# Reshaping an antibody interface against an antibiotic biosynthesis monooxygenase

A methionine near the end of a helix lay at the heart of the site, its flexible, nonpolar side chain touched by both chains of the starting antibody Fv. It belonged to the target, an antibiotic biosynthesis monooxygenase from the Bacteroidota/Chlorobiota group. All structures and binding outcomes described here were computed, and none was measured.

Target sequence: MATETNSKYGLFGQLKAKPGKGDELMAILMESAGTDIRMPGCLQYLIGKDPDNEDLILISEVWETKEDHANSLKLESVRAAITRAMPLLDGMPEKGIVWEVMGGLGI

Starting design: VH: EVQLVQSGAEVKKPGASVKVSCKASGYDLDDYLYHWVRQAPGQGLEWIGGIIPLLGFTFYRRKFQGRVTMTADTSTSTVYMELSSLRSEDTAVYYCARGEKGKSHAGYWGQGTLVTVSS VL: DVQVTQSPSSLSASVGDRVTITCRSSESPKDDDENYSYSWYLHKPGKAPQLLIYEASTRASGVPDRFSGSGSGTDFTLTISSLQPEDFATYYCQQLGVTHSTFGQGTKVEIK

Backbone model:
Amino acid sequence: MATETNSKYGLFGQLKAKPGKGDELMAILMESAGTDIRMPGCLQYLIGKDPDNEDLILISEVWETKEDHANSLKLESVRAAITRAMPLLDGMPEKGIVWEVMGGLGI
Amino acid sequence: EVQLVQSGAEVKKPGASVKVSCKASGYDLDDYLYHWVRQAPGQGLEWIGGIIPLLGFTFYRRKFQGRVTMTADTSTSTVYMELSSLRSEDTAVYYCARGEKGKSHAGYWGQGTLVTVSS
Amino acid sequence: DVQVTQSPSSLSASVGDRVTITCRSSESPKDDDENYSYSWYLHKPGKAPQLLIYEASTRASGVPDRFSGSGSGTDFTLTISSLQPEDFATYYCQQLGVTHSTFGQGTKVEIK
């Protein structure tokens, strides 16, 4: 029989770079994601780009808890990446979709 | 309707700290930039800094770096500004303000909080 | 830091007059960066500031047609086409980005 499900905290969002700055923004994000090996509670962190808009970056995240995600924003490596990324954004970052992850392959 | 309601007036001695609250009603804090701006008697508007609650990200005018701390509490829909090591020249009306979704300009303003610093 | 200078510091005008206030920043916009944003605010004693114009020329919701903004680069202008009694106030321009902001020193518009 199925075991008790333990849902996870899902986030799906996007970052709009200034026109022509998508590659530079992606480089900052990929560098940061590759260097911070300690994100407690992170189950998935995928960064991609819209194939039809190179200045639109898509981010998919899954966390054990909402608190784990909030704590990740306090990491110095994450804060440093945000500082470098902010001048490249076209407007303010938006929240995106918060969803309850019930399970799936790869988590 | 968007409303920003600030805490009441404060009287402080030099060297103390003050923490002003700004409660948002009718919406979540996320997706907005919040500014803090002050006006000393007989002076113009002076931008202090801001916070992006979604990211926990703060940025301060250099003049205030080291004396100001901005925080947000999403559970109570409140942003805060704390100013330490107060001097008489910090006497001012302090405003919080919010941008439009995705924008930096300050379309919505709190009523202001008078902070008086005197011995 | 970017400095923003308003001109004039004050002016006297009558109801019905056309009023022009200018704002100049000390730095050109970065290269091809169009993210510099200019806003105009109205401020009366005892009240919170009120946004009039954002992104140089866009009128905020509920702001009368007599207010208009224009400009580019380092020079920006607020125009009040026909001054009304409720328009006597101090006006501020603001240059801003996501992580920085500078207000001009203000322009007091007084009744003649």
């Amino acid at each position: 029989m199925a075991t008790e499900t333990n849902s996870k905290y899902g986030l799906f969002g996007q970052l709009k770079a200034k026109p022509g700055k998508g590659d530079e923004l992606m480089a900052i994000l990929m560098e940061s994601a590759g260097t911070d090996i300690r994100m407690p509670g992170c189950l998935q962190y995928l960064i991609g780009k819209d194939p039809d808009n190179e200045d639109l970056i898509l981010i998919s995240e899954v966390w054990e808890t909402k608190e784990d995600h909030a704590n990740s924003l306090k990491l110095e490596s994450v804060r440093a990446a945000i500082t470098r990324a902010m001048p490249l954004l076209d407007g303010m970052p938006e929240k995106g979709i918060v969803w309850e992850v019930m399970g799936g392959l790869g988590i | 309707e968007v409303q920003l309601v600030q805490s009441g007036a404060e009287v402080k001695k030099p060297g103390a700290s003050v923490k002003v609250s700004c409660k948002a009603s009718g919406y979540d804090l996320d997706d907005y930039l919040y500014h803090w701006v002050r006006q000393a008697p007989g002076q113009g508007l002076e931008w202090i800094g801001g916070i992006i609650p979604l990211l926990g990200f703060t940025f301060y005018r250099r003049k205030f770096q080291g004396r100001v701390t901005m925080t947000a509490d999403t559970s109570t829909s409140t942003v805060y500004m704390e100013l330490s090591s107060l001097r008489s020249e910090d006497t001012a009306v302090y405003y919080c303000a919010r941008g439009e979704k995705g924008k930096s300009h300050a379309g919505y303003w709190g009523q202001g909080t008078l902070v008086t610093v005197s011995s | 830091d970017v400095q923003v200078t308003q001109s004039p510091s004050s002016l006297s005008a009558s109801v019905g007059d056309r009023v022009t206030i200018t704002c100049r920043s000390s730095e050109s916009p970065k290269d091809d960066d169009e993210n510099y944003s200019y806003s105009w605010y109205l401020h009366k004693p005892g009240k919170a500031p009120q946004l009039l114009i954002y992104e140089a020329s866009t009128r905020a919701s509920g702001v009368p047609d007599r207010f208009s903004g224009s400009g580019s680069g380092t020079d920006f202008t607020l125009t009040i086409s026909s001054l009304q009694p409720e328009d006597f106030a101090t006006y501020y321009c603001q240059q801003l980005g996501v992580t920085h902001s500078t207000f001009g020193q203000g322009t007091k518009v007084e009744i003649k």

Numbering runs sequentially along each chain, not by an antibody scheme. Binder residues are marked VH or VL, and unmarked residues are the target's.

At the start, VH Ile52, VL Val98 and VL Thr99 surrounded that methionine, Met86. CDR-H2 also covered Ile82, Thr83 and Pro93, while VH Gly102 made a backbone-to-backbone hydrogen bond with Met92. Salt bridges joined VH Asp30 to Lys95 and VL Asp33 to Lys18. Each mutant was made from, and compared with, the baseline: the best design so far.

## 1. VL N35K

VL N35K, in CDR-L1, left predicted binding about the same and was not kept. The asparagine had only grazed Lys18, Leu89 and Gly91, and the lysine found no lasting partner.

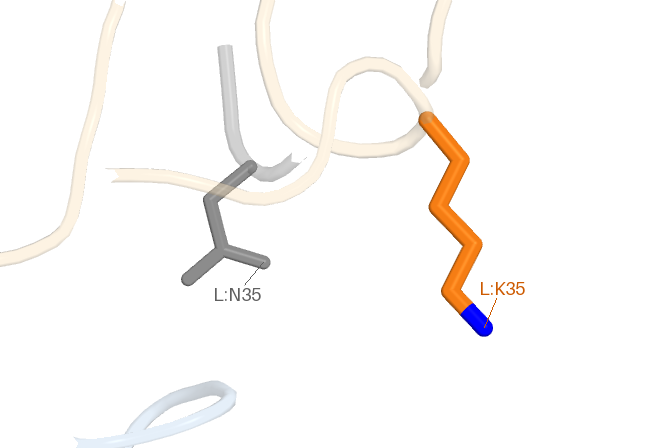
VL N35K, with the old binder overlaid on the new pose, the old side chain gray and the new one orange; target residues, blue in close-ups, are too distant to appear here. Here and below, any dashes link polar atoms that lie close in one sampled model; the text follows the consensus of the predictions, so the two can differ.

## 2. VH D31E, VH K103L and VL N35E

Together, VH D31E, VH K103L and VL N35E were predicted to be harmless, without displacing the baseline. VH Glu31 lost the aspartate's hydrogen bond to the Lys95 backbone, and VH Leu103 brushed Met92 as the lysine had. VL Glu35 sat near the like-charged Asp90, with no evident net cost.

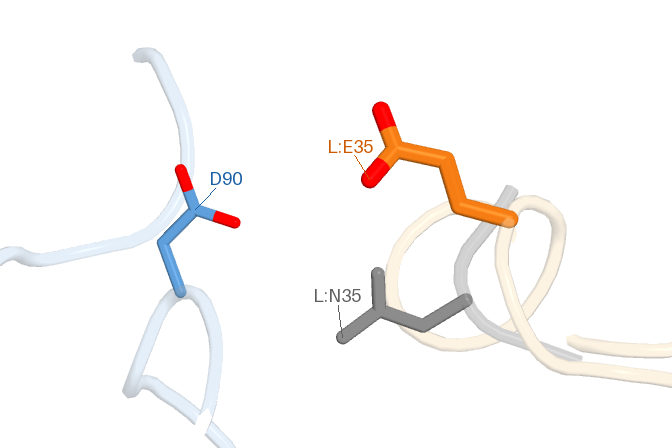
VL N35E beside target Asp90, with the old binder overlaid on the new pose.

## 3. VL T99M

With VL T99M, in CDR-L3, the modelled interface improved. The threonine had rested against Met86, whereas the methionine reached Thr83, a helical turn away. A longer, nonpolar side chain probably fitted this helix face better. The mutant became the baseline.

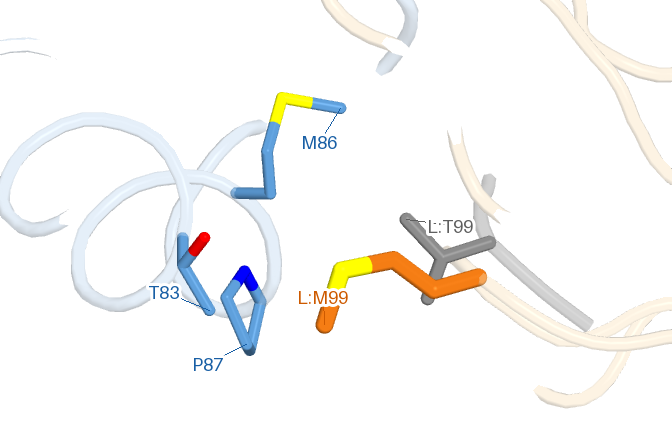
VL T99M with target Thr83, Met86 and Pro87.

## 4. VH D31L

The CDR-H1 mutant VH D31L was predicted to bind far worse and was dropped. It could not be placed reliably on the target. The aspartate had only skimmed Lys95 in the baseline, so contacts did not explain the loss, although the earlier tolerance of glutamate suggested a preference for acidic or polar residues.

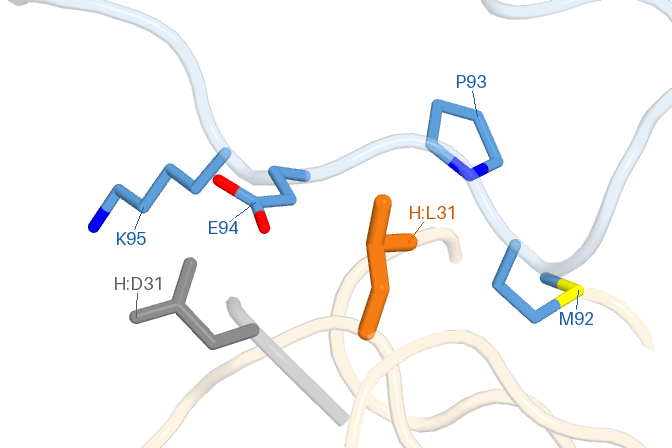
VH D31L with target Met92, Pro93, Glu94 and Lys95.

## 5. VL N35K

On the baseline carrying VL Met99, VL N35K made little predicted difference and was set aside. The asparagine's packing against Lys18 disappeared, while VL Asp31 gained a salt bridge to that lysine, perhaps in compensation.

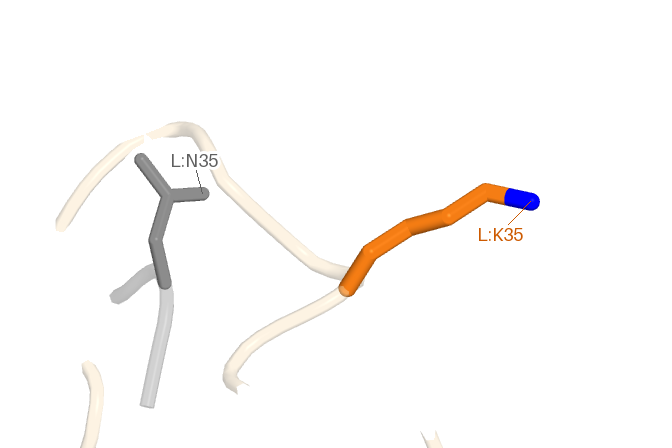
VL N35K, with the old binder overlaid on the new pose and no target residue near enough to draw.

## 6. VH D30E

VH D30E was predicted to be harmless, and the baseline stood. Both aspartate and glutamate formed a salt bridge with Lys95, whose flexible side chain could apparently accommodate either length of acid.

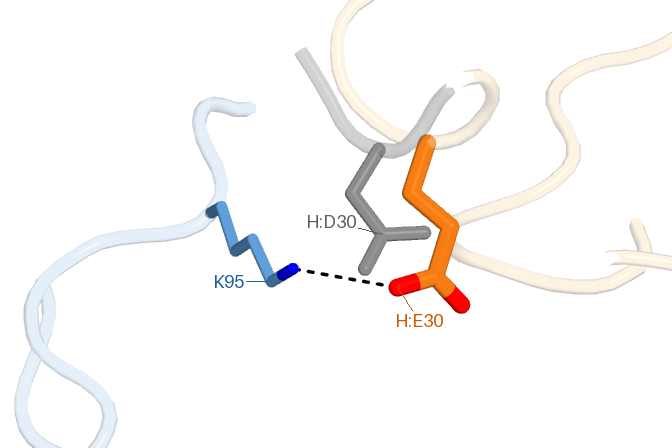
VH D30E with target Lys95.

## 7. VH D28E, VH D31W and VH L55F

Combining VH D28E, D31W and L55F made the modelled interface deteriorate sharply, and the set was discarded. VH Asp28 had paired with Lys95, VH Asp31 had lightly touched it, and VH Leu55 had lain against Ile82 and Pro93. The mutant had no dependable pose. The two aromatic rings may have been hard to accommodate, but no single substitution could be blamed.

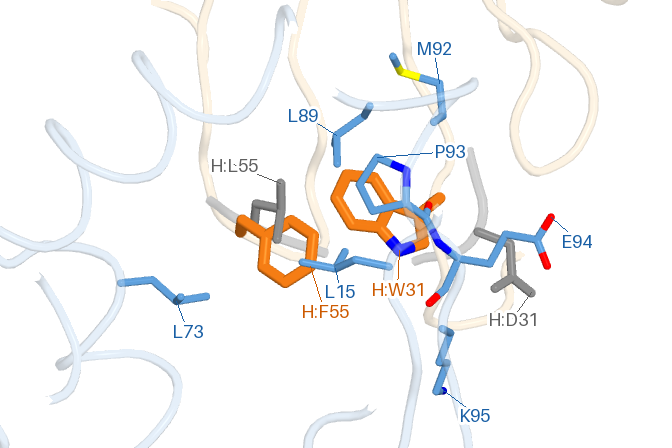
VH L55F and D31W overlaid on the earlier pose, with target residues including Leu73, Met92, Pro93 and Lys95.

## 8. VH D30Y

VH D30Y was predicted to be harmful and was not retained. The tyrosine packed against Lys95 in place of the salt bridge, and VL Asn35 lost its contact with Lys18. Since glutamate had been tolerated, charge seemed more useful here than added surface.

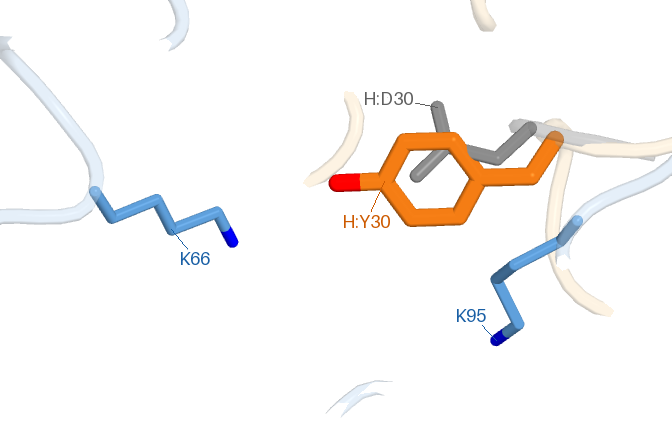
VH D30Y with target Lys66 and Lys95.

## 9. VL V98N

The CDR-L3 mutant VL V98N was predicted to bind better and became the baseline. Valine had offered only nonpolar contact with Met86 and Pro87. Asparagine hydrogen-bonded to the backbones of Met86 and Leu89 while packing against Met86 and Met92. Where a helix gives way to a loop, backbone groups often lack partners, which may explain why a small amide suited this spot.

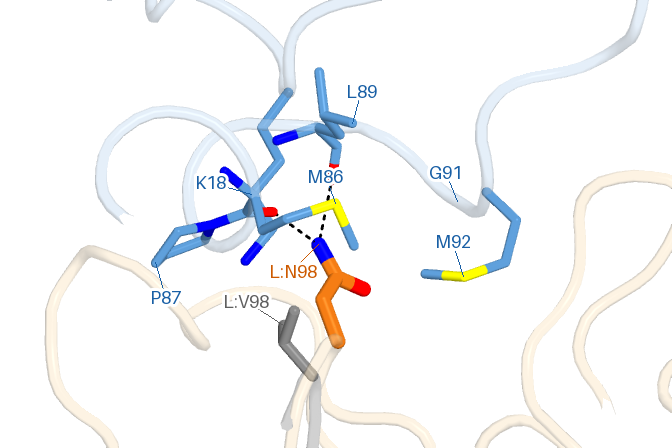
VL V98N with target residues including Met86, Pro87, Leu89 and Met92.

## 10. VH F57H, VH G102A and VL D32R

VH F57H, VH G102A and VL D32R were jointly predicted to be very harmful, and none was kept. VH His57 retained contact with Ile82 and Thr83 and added Met86. However, VH Ala102 lost the backbone hydrogen bond with Met92, and VL Arg32 lost the one from its own backbone to Lys18. VL Asn98 also stopped packing against both methionines, and VL Met99 left Thr83. The missing hydrogen bonds plausibly contributed, though the substitutions were not tested separately.

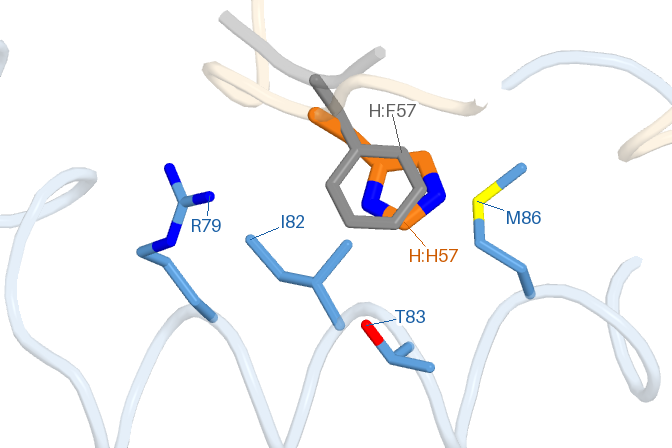
VH F57H with target Arg79, Ile82, Thr83 and Met86.

## 11. VL N35K

With VL Asn98 in place, VL N35K left the modelled interface essentially unchanged. Neither asparagine nor lysine held a persistent target contact, and the baseline remained.

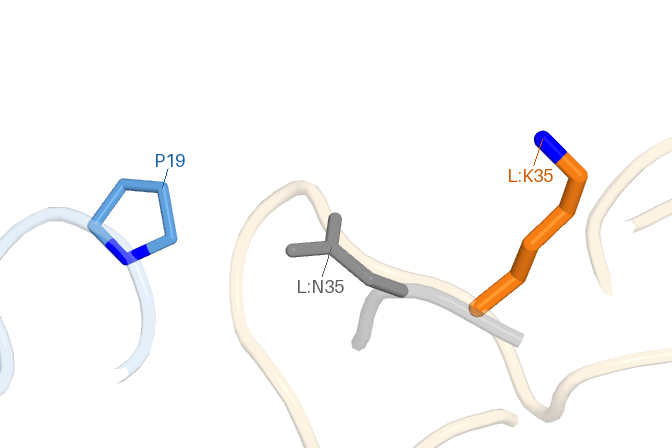
VL N35K with target Pro19.

## 12. VH D28E, VH I52M and VL D31H

The mutant carrying VH D28E, VH I52M and VL D31H was predicted to bind worse and was dropped. VH Glu28 kept the charge but lost the salt bridge to Lys95. VH Met52 stayed on Met86 while trading Met92 for Pro93, and VL His31 gave up a glancing contact with Lys21. VL Met99 also came away from Thr83. Any of these changes could have contributed.

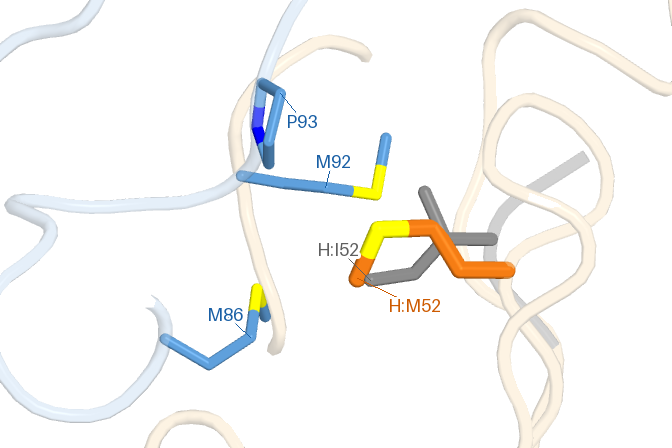
VH I52M with target Met86, Met92 and Pro93.

## 13. VH L55V

After VH L55V, in CDR-H2, the modelled interface deteriorated greatly, so leucine stayed. It had packed against Pro93, whereas valine only grazed Leu73 and Ile82, and VL Met99 lost Thr83. Valine is also nonpolar, but it is shorter and branches closer to the backbone, so reach and shape probably mattered here.

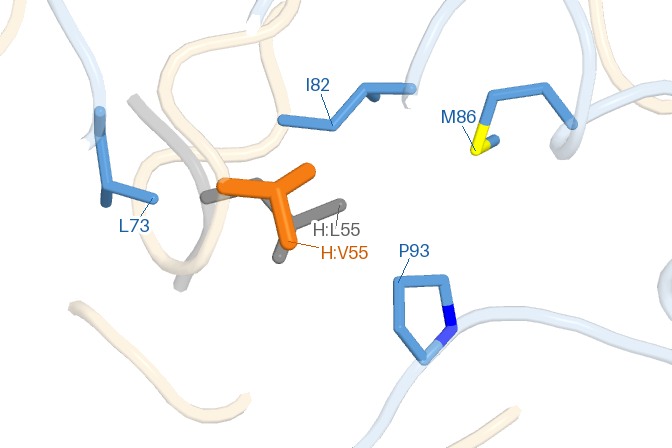
VH L55V with target Leu73, Ile82, Met86 and Pro93.

## 14. VL D31Y, VL N35F and VL M99Y

VL D31Y, N35F and M99Y gave a mutant predicted to bind far worse, which was discarded. VL Tyr31 found no steady partner, VL Phe35 lay against Gly91 and Met92, and VL Tyr99 touched Met86 and hydrogen-bonded to its backbone but lost Thr83 and Pro87.

The whole pose shifted. VH Leu55 and VH Phe57 moved onto Met86 as VH Ile52 left it, and the hydrogen bonds from VH Gly102 to Met92 and VL Asn98 to Met86 broke. The new contacts apparently could not repay those they displaced.

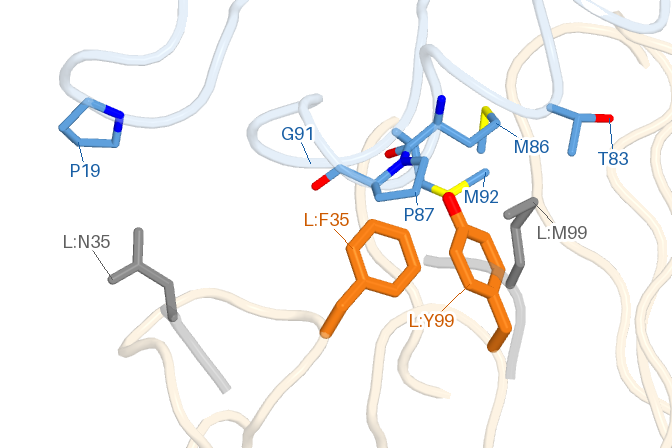
VL M99Y and N35F with target residues including Thr83, Met86, Gly91 and Met92.

## 15. VH D30R, VH L54P and VH F57W

As a set, VH D30R, L54P and F57W were predicted to be severely harmful and were not kept. VH Asp30 had brushed Lys95, VH Leu54 had lain along Pro93, Glu94 and Lys95, and VH Phe57 had covered Ile82 and Thr83. Arginine might have repelled Lys95, proline distorted CDR-H2, or tryptophan crowded the helix, but no reliable pose emerged to distinguish these possibilities.

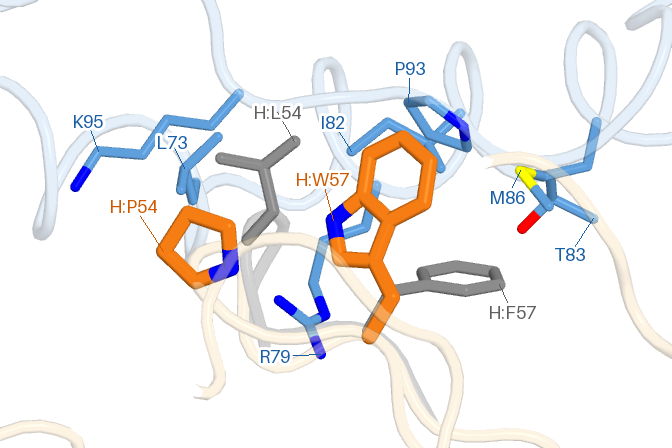
VH F57W and L54P overlaid on the earlier pose, with target residues including Ile82, Thr83, Pro93 and Lys95.

## 16. VH D30E, VH G56I and VH G99A

With VH D30E, G56I and G99A, the modelled interface improved, and all three entered the baseline. VH Ile56 preserved the glycine's backbone hydrogen bond to Arg79 and added packing against Ala70 and Leu73. VH Glu30 turned a faint contact with Lys95 into a salt bridge, VH Ala99 made no stable target contact, and VH Phe57 gained Met86. Covering more nonpolar surface was a plausible reason for the gain, but the isoleucine's effect was not isolated.

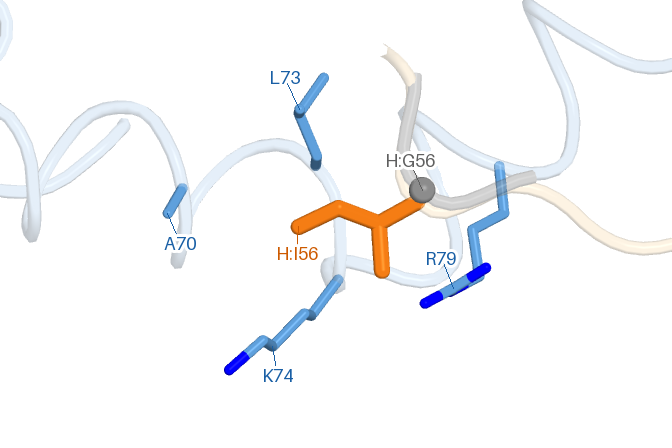
VH G56I with target Ala70, Leu73, Lys74 and Arg79.

## 17. VH D28Y

VH D28Y was predicted to weaken binding and was dropped. The aspartate's salt bridge to Lys95 vanished, and tyrosine made no lasting contact in return. As at VH position 30, an acid seemed the better partner for this lysine.

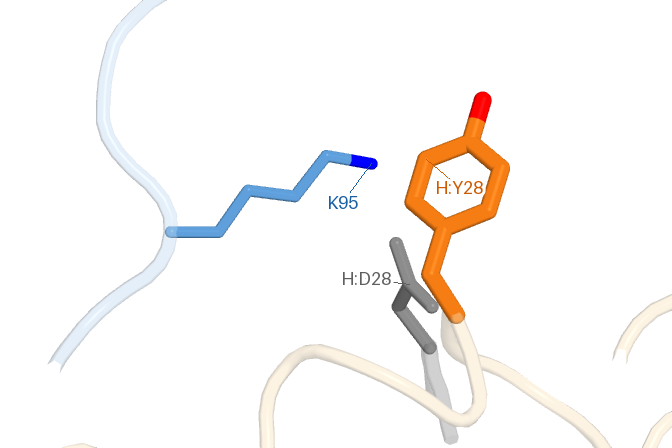
VH D28Y with target Lys95.

## The resulting design and what the target favored

Mutant 16 was the best overall, carrying VH D30E, G56I and G99A with VL V98N and T99M. It was predicted to bind far better than the start, and its interface was modelled with confidence.

Final design: VH: EVQLVQSGAEVKKPGASVKVSCKASGYDLEDYLYHWVRQAPGQGLEWIGGIIPLLIFTFYRRKFQGRVTMTADTSTSTVYMELSSLRSEDTAVYYCARAEKGKSHAGYWGQGTLVTVSS VL: DVQVTQSPSSLSASVGDRVTITCRSSESPKDDDENYSYSWYLHKPGKAPQLLIYEASTRASGVPDRFSGSGSGTDFTLTISSLQPEDFATYYCQQLGNMHSTFGQGTKVEIK

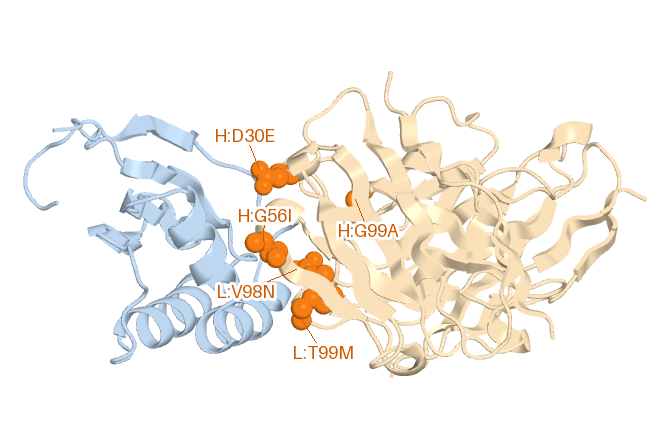
The final complex, with the target pale blue, the binder pale orange and side chains that differ from the start as orange spheres.

The predictions favored a nonpolar CDR-H2 spread across the site: VH Ile52 on Met86, VH Leu54 along Glu94 and Lys95, VH Leu55 on Pro93, VH Ile56 on Ala70 and Leu73, and VH Phe57 over Ile82, Thr83 and Met86. Alongside it, VH Leu33 covered Met92. In CDR-L3, they favored a small amide at VL 98 to bond with the target backbone, and a long, flexible nonpolar side chain at VL 99. Glycine at VH 102 maintained the backbone bond with Met92, while acids at VH 28 and 30 paired with Lys95 and VL Asp31 paired with Lys21. VL 35 tolerated lysine without benefit.

The predictions argued against valine at VH 55, leucine at VH 31, and tyrosine in place of either acid facing Lys95. With less certainty about individual causes, they also disfavored combinations that introduced several aromatic rings, swapped acids near target lysines for arginine, or broke the hydrogen bonds to the backbone of Met86 and Met92.